# Reading a nanobody interface, substitution by substitution

The starting design is a nanobody (VHH) that lays its CDR2 along a strand of the target, a putative carbohydrate-binding protein with CBM5 and CBM33 domains from Actinomadura. The target sequence may represent a single domain. All structures and binding effects described here are computed, and none has been measured.

Target: MTAGQSFAISWQFTAAHATTSFRYFLTKDGWDATRPLTRDALELTPFLQQNYNGRPPSGQTTHTGTLPQRHGRHLMLAVWDIADTGNAFYQCSDLDFG

Starting design: DVQLQASGGGSVQAGGSLRLSCVASQNLLDLENMGWYRQVPGSQRERVALITNLMTIIAGSVEGRFTISRDNAKNSIYLQMNNLKPEDSAVYYCRAKKRGFYWGQGTQVTVSS

Modelled complex:
């Protein structure tokens, strides 16, 4: 499958929190997929960011976008930044780009 | 060592619906993720949907028509396919990730116009 694929990501919240943002990051093209993820392997500019400015998201929250071009196996890191605690939730997803 | 049993394929007219099921041999909470892929002859497998503990990812080509879900008590994931189109015809594969990748057998979906 070629790069530039559109996608929709939906979150399943048990509780909605006051939210700063959702940010989505991919590993760099050429990263070493055989080793654990390190900060140097991530492209630190998110390919999608959804700002909430302290608002809680709705119970069904969907974000859409287009995945950057990549080849082979990559990791997507989704970061849900919580406004009132300063904490974040993280979800790592393994994606095949072909 | 993850065994996957996919079912629910078949033939349907355009506009119709099907629901695919995939049962895993292990607790879904022990897996990193699961998902559905599809393949037509002569093409690479394409990612249709992915589900983790917190979120789902749906390919844009089927967004609004397909929904992925999971039932942890039944160690199962599902793909609800609505408003099916002839271009959705493919062999659909369930996949699980636990260090390595594990694939189920394919289930054929055929959508006639």
């Amino acid at each position: 499958m070629t790069a530039g694929q559109s996608f929709a990501i939906s979150w399943q919240f048990t509780a909605a929190h006051a939210t700063t943002s959702f940010r989505y990051f991919l590993t760099k093209d050429g990263w070493d997929a055989t080793r654990p993820l390190t900060r140097d392997a991530l492209e630190l500019t998110p390919f999608l960011q959804q700002n909430y400015n302290g608002r809680p998201p709705s119970g069904q929250t969907t974000h859409t976008g287009t995945l950057p071009q990549r080849h082979g196996r990559h990791l997507m890191l989704a970061v849900w930044d919580i406004a009132d605690t300063g904490n974040a939730f993280y979800q790592c997803s393994d994606l095949d780009f072909g | 060592d993850v065994q996957l049993q996919a079912s629910g394929g078949g033939s349907v007219q355009a506009g119709g619906s099907l629901r695919l099921s995939c049962v895993a041999s292990q607790n879904l909470l022990d897996l990193e993720n699961m998902g559905w892929y599809r393949q037509v002859p002569g093409s690479q497998r394409e990612r249709v949907a992915l589900i983790t503990n917190l979120m789902t990812i749906i390919a844009g080509s089927v967004e609004g028509r397909f929904t992925i879900s999971r039932d942890n008590a039944k160690n199962s994931i599902y793909l609800q396919m609505n408003n099916l189109k002839p271009e959705d015809s493919a062999v659909y594969y369930c996949r699980a990730k636990k260090r390595g990748f594990y694939w189920g057998q394919g289930t054929q979906v055929t959508v006639s116009s």

Numbering runs sequentially along each chain and follows no antibody scheme. Binder L54, T56, I58 and G60 form backbone hydrogen bonds with target Q12, S10, A8 and S6, respectively, as neighboring strands do in a sheet. Binder L54, M55 and I57 rest their side chains on the surface around target I9 and W11. Nearby, binder R47 in the framework and K97 and F101 in CDR3 meet a more polar patch that includes target R73, D94 and D96.

Each candidate adds substitutions to the current lead, initially the starting design, and is compared with it. Substitutions are always in the binder and carry forward only when their candidate takes the lead.

## CDR2 along the target strand

What does L54G/T56D/I57P do to the starting design?

Prediction: Binding is predicted to weaken sharply. No reliable pose emerges, so the new contacts are unknown. Glycine removes the side chain that lay against target W11, while aspartate and proline are poor strand formers. Any of these could disturb the pairing.

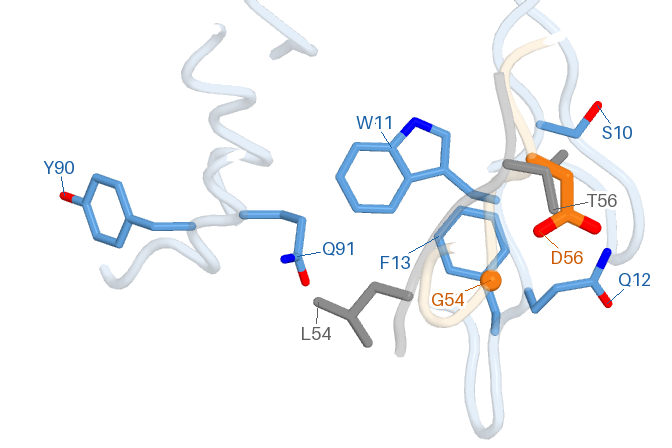
L54G and T56D are laid onto the earlier design's pose near target S10, W11 and Q12, with old side chains gray, new ones orange and target residues blue. Here and below, any dashes link polar atoms that lie close in one sampled model; a bond that most other predictions lack is treated as absent in the text.

How does I57M fare on its own?

Prediction: It is predicted to strengthen binding and becomes the current lead. Isoleucine packs only against target I9, whereas methionine also reaches target F7, L67 and L95. Its longer, flexible chain probably fills this hydrophobic pocket better, outweighing a lost contact between binder M55 and target A78.

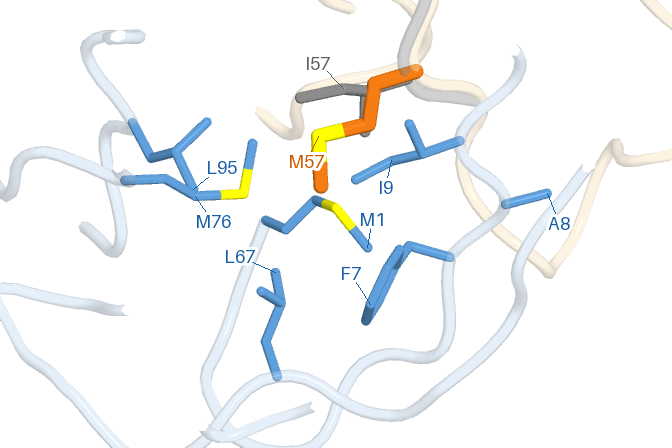
I57M is shown with target F7, I9, L67 and L95.

What follows from L54A/M57T?

Prediction: A large loss of binding is predicted. Binder A54 keeps the backbone bond to target Q12 but trades target W11 for Q91. Binder T57 still touches target F7 and I9 but falls short of L67 and L95. Both shorter side chains plausibly bury less nonpolar surface, though their shares cannot be separated.

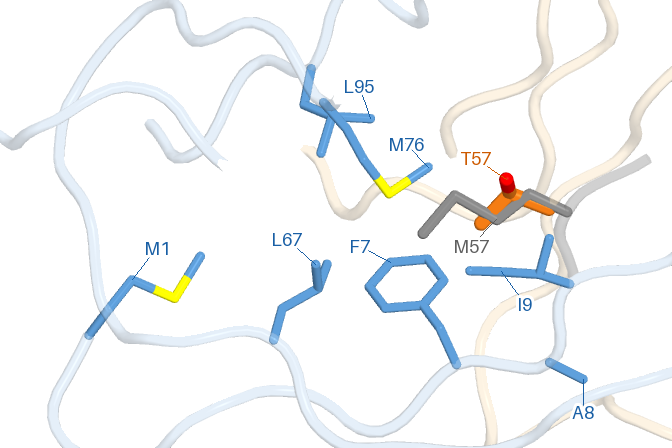
M57T is shown with target F7, I9, L67 and L95.

What about serine at both positions, L54S/M57S?

Prediction: This pair is predicted to weaken binding greatly. The candidate has no dependable pose to inspect. Small polar serines are presumably poor replacements for the side chains covering target W11 and the pocket around target F7.

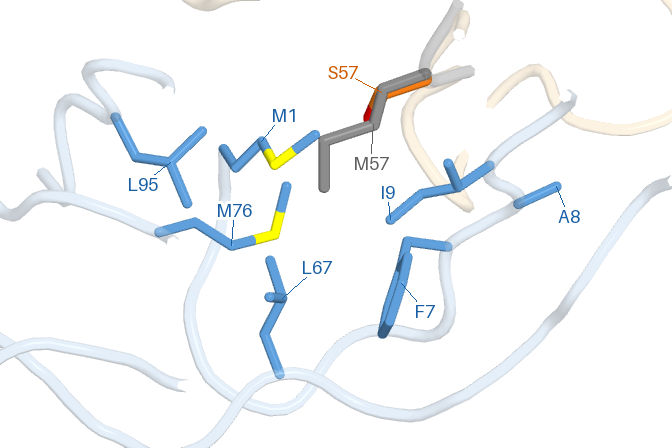
M57S is shown with target F7, I9, L67 and L95.

How does L54E/A59G/F101L compare with the current lead?

Prediction: Much weaker binding is expected. Binder E54 retains the contacts with target W11 and Q12, but puts a charge beside an aromatic ring. Binder G59, like the alanine, only grazes target S6 and F7, and may loosen the backbone. Binder L101 gives up the phenylalanine's packing on target R73 and D94. No single cause is isolated.

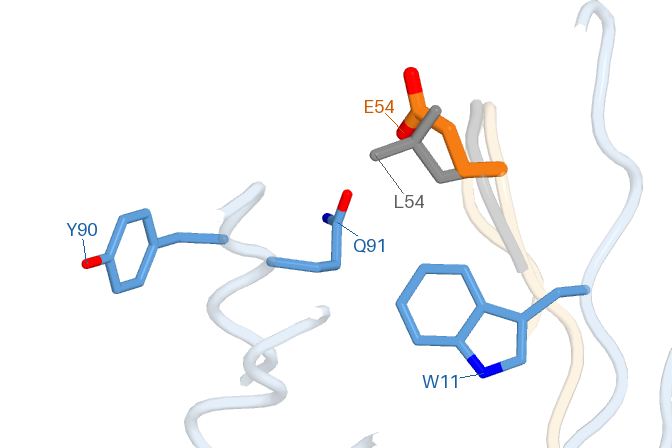
L54E is shown with target W11, Y90 and Q91.

What is the effect of T52S/M57G?

Prediction: Predicted binding weakens markedly. Binder T52 packs against and hydrogen-bonds to target Q91, which serine scarcely reaches. Glycine at binder position 57 leaves the hydrophobic pocket unfilled. New contacts elsewhere, including binder L50 against target F7, apparently do not compensate.

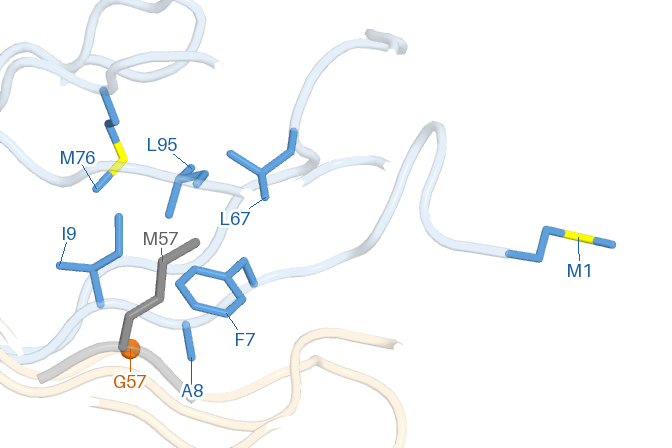
M57G is shown with target F7, I9, L67 and L95.

## CDR2 and CDR3 together

Where does L50I/L54W/F101Y leave the design?

Prediction: The combination is predicted to weaken binding. Binder position 50 remains on the fringe of the interface, and binder Y101 adds hydrogen bonds to target R73 and D94. Binder W54 keeps its backbone bond but packs against target Q91 in place of W11. The rigid ring may fit poorly here, and the added hydrogen bonds do not yield a net gain.

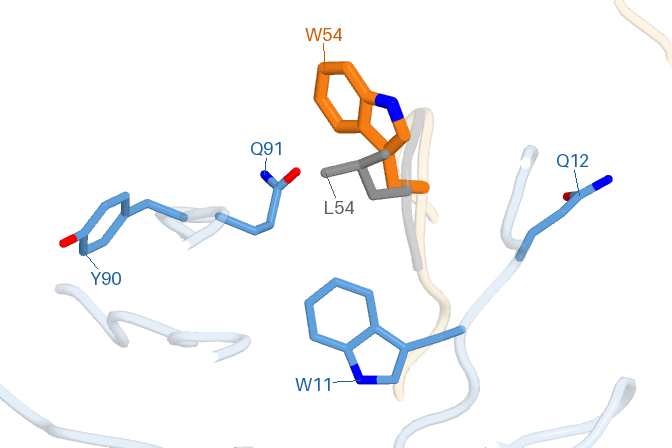
L54W is shown with target W11, Q12 and Q91.

What happens with N53D/I58L/F101P?

Prediction: Binding is predicted to strengthen, and all three substitutions enter the current lead. Their own contacts do not explain this: binder D53 only brushes target Q91, L58 keeps the backbone bond to target A8, and P101 loses the packing on target R73 and D94.

The binder may instead settle differently as a whole. Its N33 now packs on target D94, and its Y37 and L54 gain hydrogen bonds involving target D96 and Q91, respectively, although its M57 loses target L95.

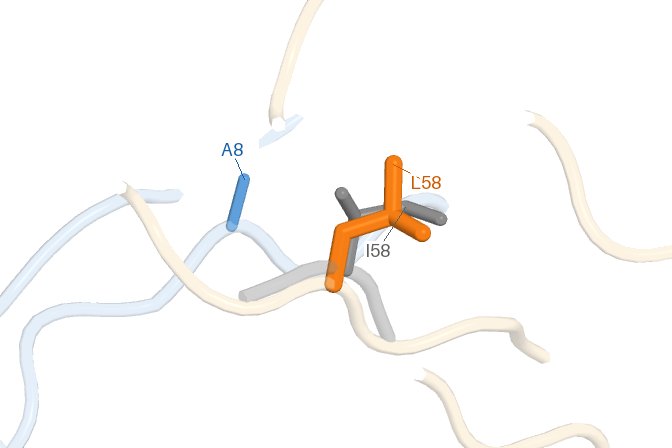
I58L is shown with target A8.

How does the design respond to L54M/K97S?

Prediction: Stronger binding is predicted, making this the current lead. Binder M54 keeps target W11 and Q12 and exchanges target Q91 for W80, an aromatic partner well suited to methionine. Binder K97 sat near the like charge of target R73, and serine removes that pairing while hydrogen-bonding to target D94. Either change, or both, could supply the gain.

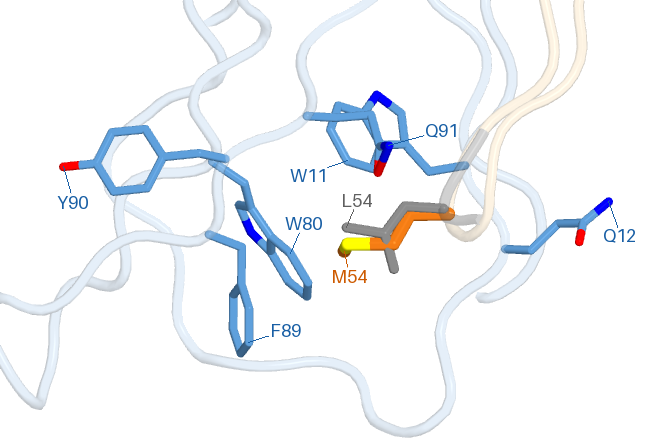
L54M is shown with target W11, Q12, W80 and Q91.

What comes of L50K/T56W?

Prediction: These are predicted to weaken binding severely. Binder K50 moves from leucine's contact with target S93 to target L95 and the backbone of D94. Binder W56 keeps its backbone bond and spreads over target S10, W11, Q12 and Q60.

The added contacts do not explain the loss. Partly burying the lysine may be costly, and binder T52 and W103 no longer pack on target Q91 and D96, respectively.

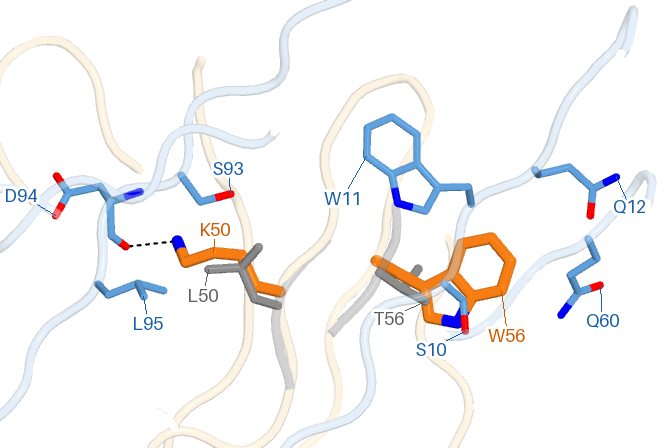
T56W and L50K are shown with target S10, W11, Q12, S93, D94 and L95.

## Around target Q91, S93 and R73

What does D53P do alone?

Prediction: Predicted binding stays about the same, so the current lead stands. Both residues make only glancing contact with target Q91, suggesting that the aspartate's charge contributes little.

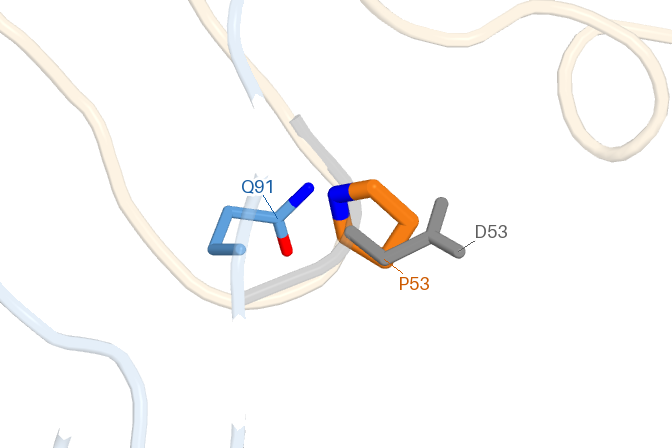
D53P is shown with target Q91.

What is the result of L50V/S97T/P101A?

Prediction: No appreciable change in binding is predicted. Binder V50 packs on target L95 in place of S93, T97 keeps the packing on target D94 without the hydrogen bond, and A101 loses a faint contact with target R73. These modest changes are either individually tolerated or offset one another.

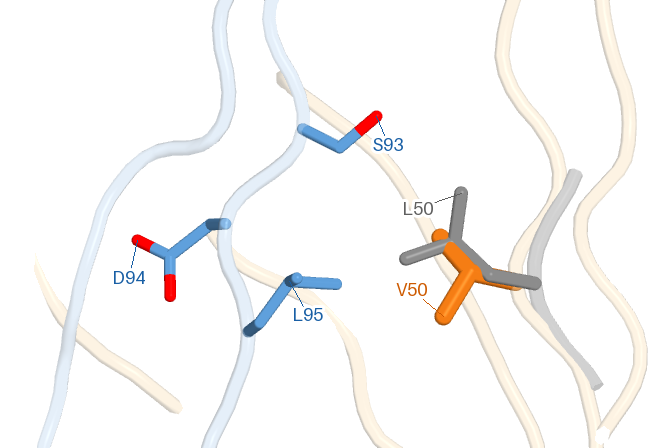
L50V is shown with target S93, D94 and L95.

How does the charge reversal R99E play out?

Prediction: Binding is expected to remain much as it is. The arginine only skims target R73, and the glutamate finds no lasting partner. This binder position seems too peripheral for its charge to matter.

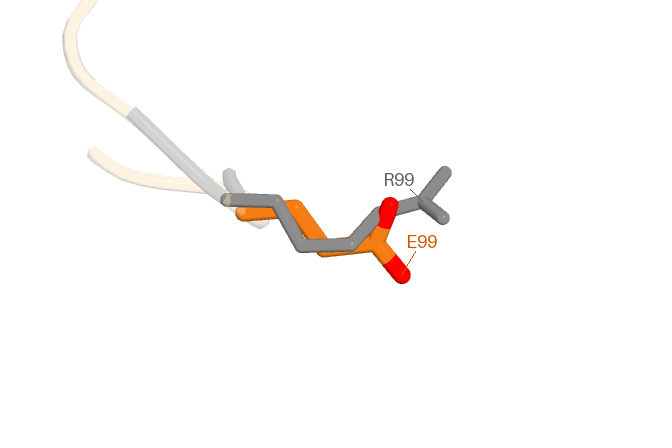
R99E is shown with no target residue close enough to be drawn.

What does L50R/D53Y/L58I bring?

Prediction: The candidate is predicted to bind far more weakly. Binder R50 adds a hydrogen bond to target S93, Y53 remains marginal at target Q91, and I58 keeps its backbone bond. As with lysine, a long charged side chain at position 50 may be hard to accommodate, but the tyrosine could also contribute. Binder T52 loses its packing on target Q91, though that also occurs with the neutral L50V/S97T/P101A.

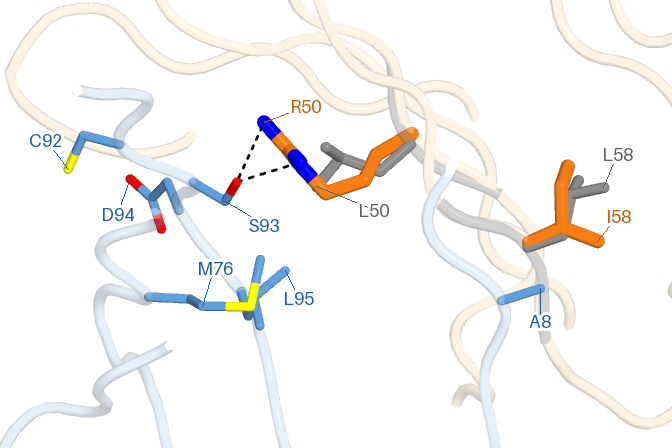
L50R and L58I are shown with target A8, S93, D94 and L95.

## The strand and its neighbors

What happens when M54L/L58I restores two starting residues?

Prediction: Predicted binding is essentially unchanged, and the current lead is retained. Binder L54 swaps target W80 for Q91 while keeping W11, and binder I58 preserves the backbone bond to target A8. This hints that K97S mattered more than L54M in their joint gain, although K97S is never tested alone.

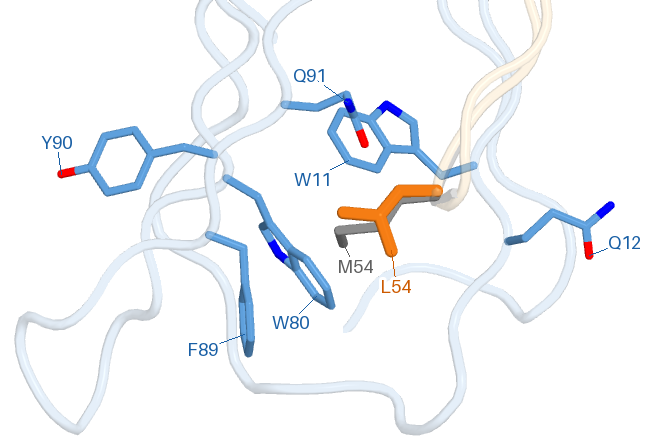
M54L is shown with target W11, Q12, W80 and Q91.

How does N33K/M57F turn out?

Prediction: A steep weakening of binding is predicted. Binder F57 touches the same target F7, I9 and L67 as methionine, though a rigid ring may fit less comfortably. In CDR1, binder K33 keeps the hydrogen bond to the backbone of target D94 but loses the packing, and binder Y37 loses its hold on target D96. Either substitution could be responsible.

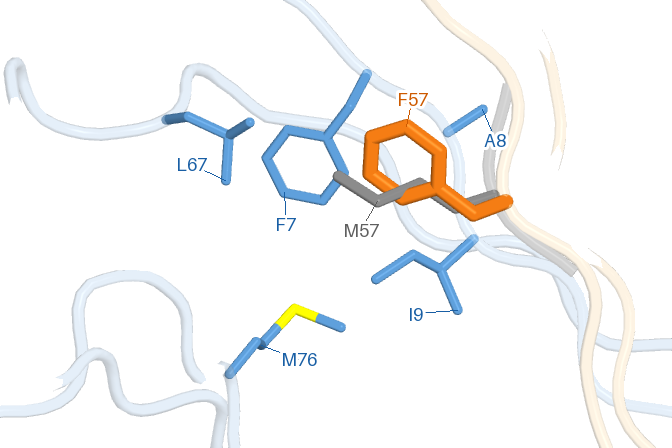
M57F is shown with target F7, I9 and L67.

## What the target wants from a binder

The best design overall carries N53D/L54M/M57-containing CDR2 together with changes in CDR3; in full, its substitutions are N53D/L54M/I57M/I58L/K97S/F101P. It is predicted to bind far more strongly than the starting design, and its interface is modelled with confidence.

Best design: DVQLQASGGGSVQAGGSLRLSCVASQNLLDLENMGWYRQVPGSQRERVALITDMMTMLAGSVEGRFTISRDNAKNSIYLQMNNLKPEDSAVYYCRASKRGPYWGQGTQVTVSS

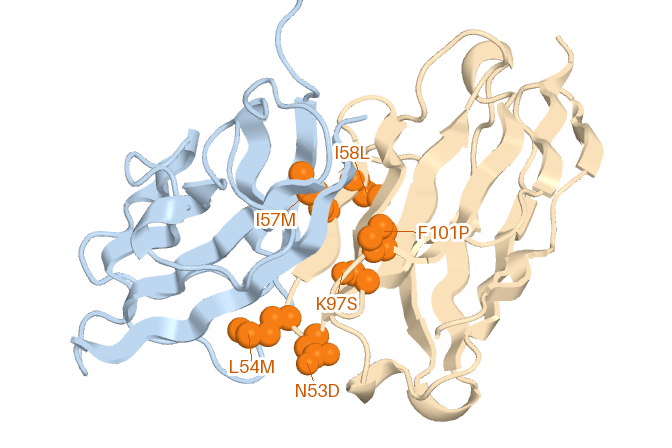
The whole complex shows the target in pale blue and the binder in pale orange, with side chains that differ from the start as orange spheres.

The predictions favor a binder that pairs its backbone with target S6, A8, S10 and Q12 and covers the neighboring surface with nonpolar side chains. Methionine at binder position 57, against target F7, I9 and L67, is the only gain traced to a single substitution. Position 54 suits leucine or methionine against target W11, alongside binder M55.

At the polar patch, the favored designs keep binder N33 and a small hydroxyl-bearing residue at position 97 against target D94, with binder Y37 and R47 bonding to the backbone of target D96. Position 50 accepts leucine or valine, and binder T52 sits against target Q91. Binder positions 53 and 99 tolerate the single changes tried, and position 101 needs no aromatic ring.

The predictions argue against small, charged or very bulky residues at binder position 54, small residues or proline at 57, and long positive side chains at 50. They also give reason for caution with F57, K33, D56 and W56 in the binder. All these warnings come from combined substitutions, so they indicate risks without fixing blame. Extra contacts alone are no assurance of stronger predicted binding.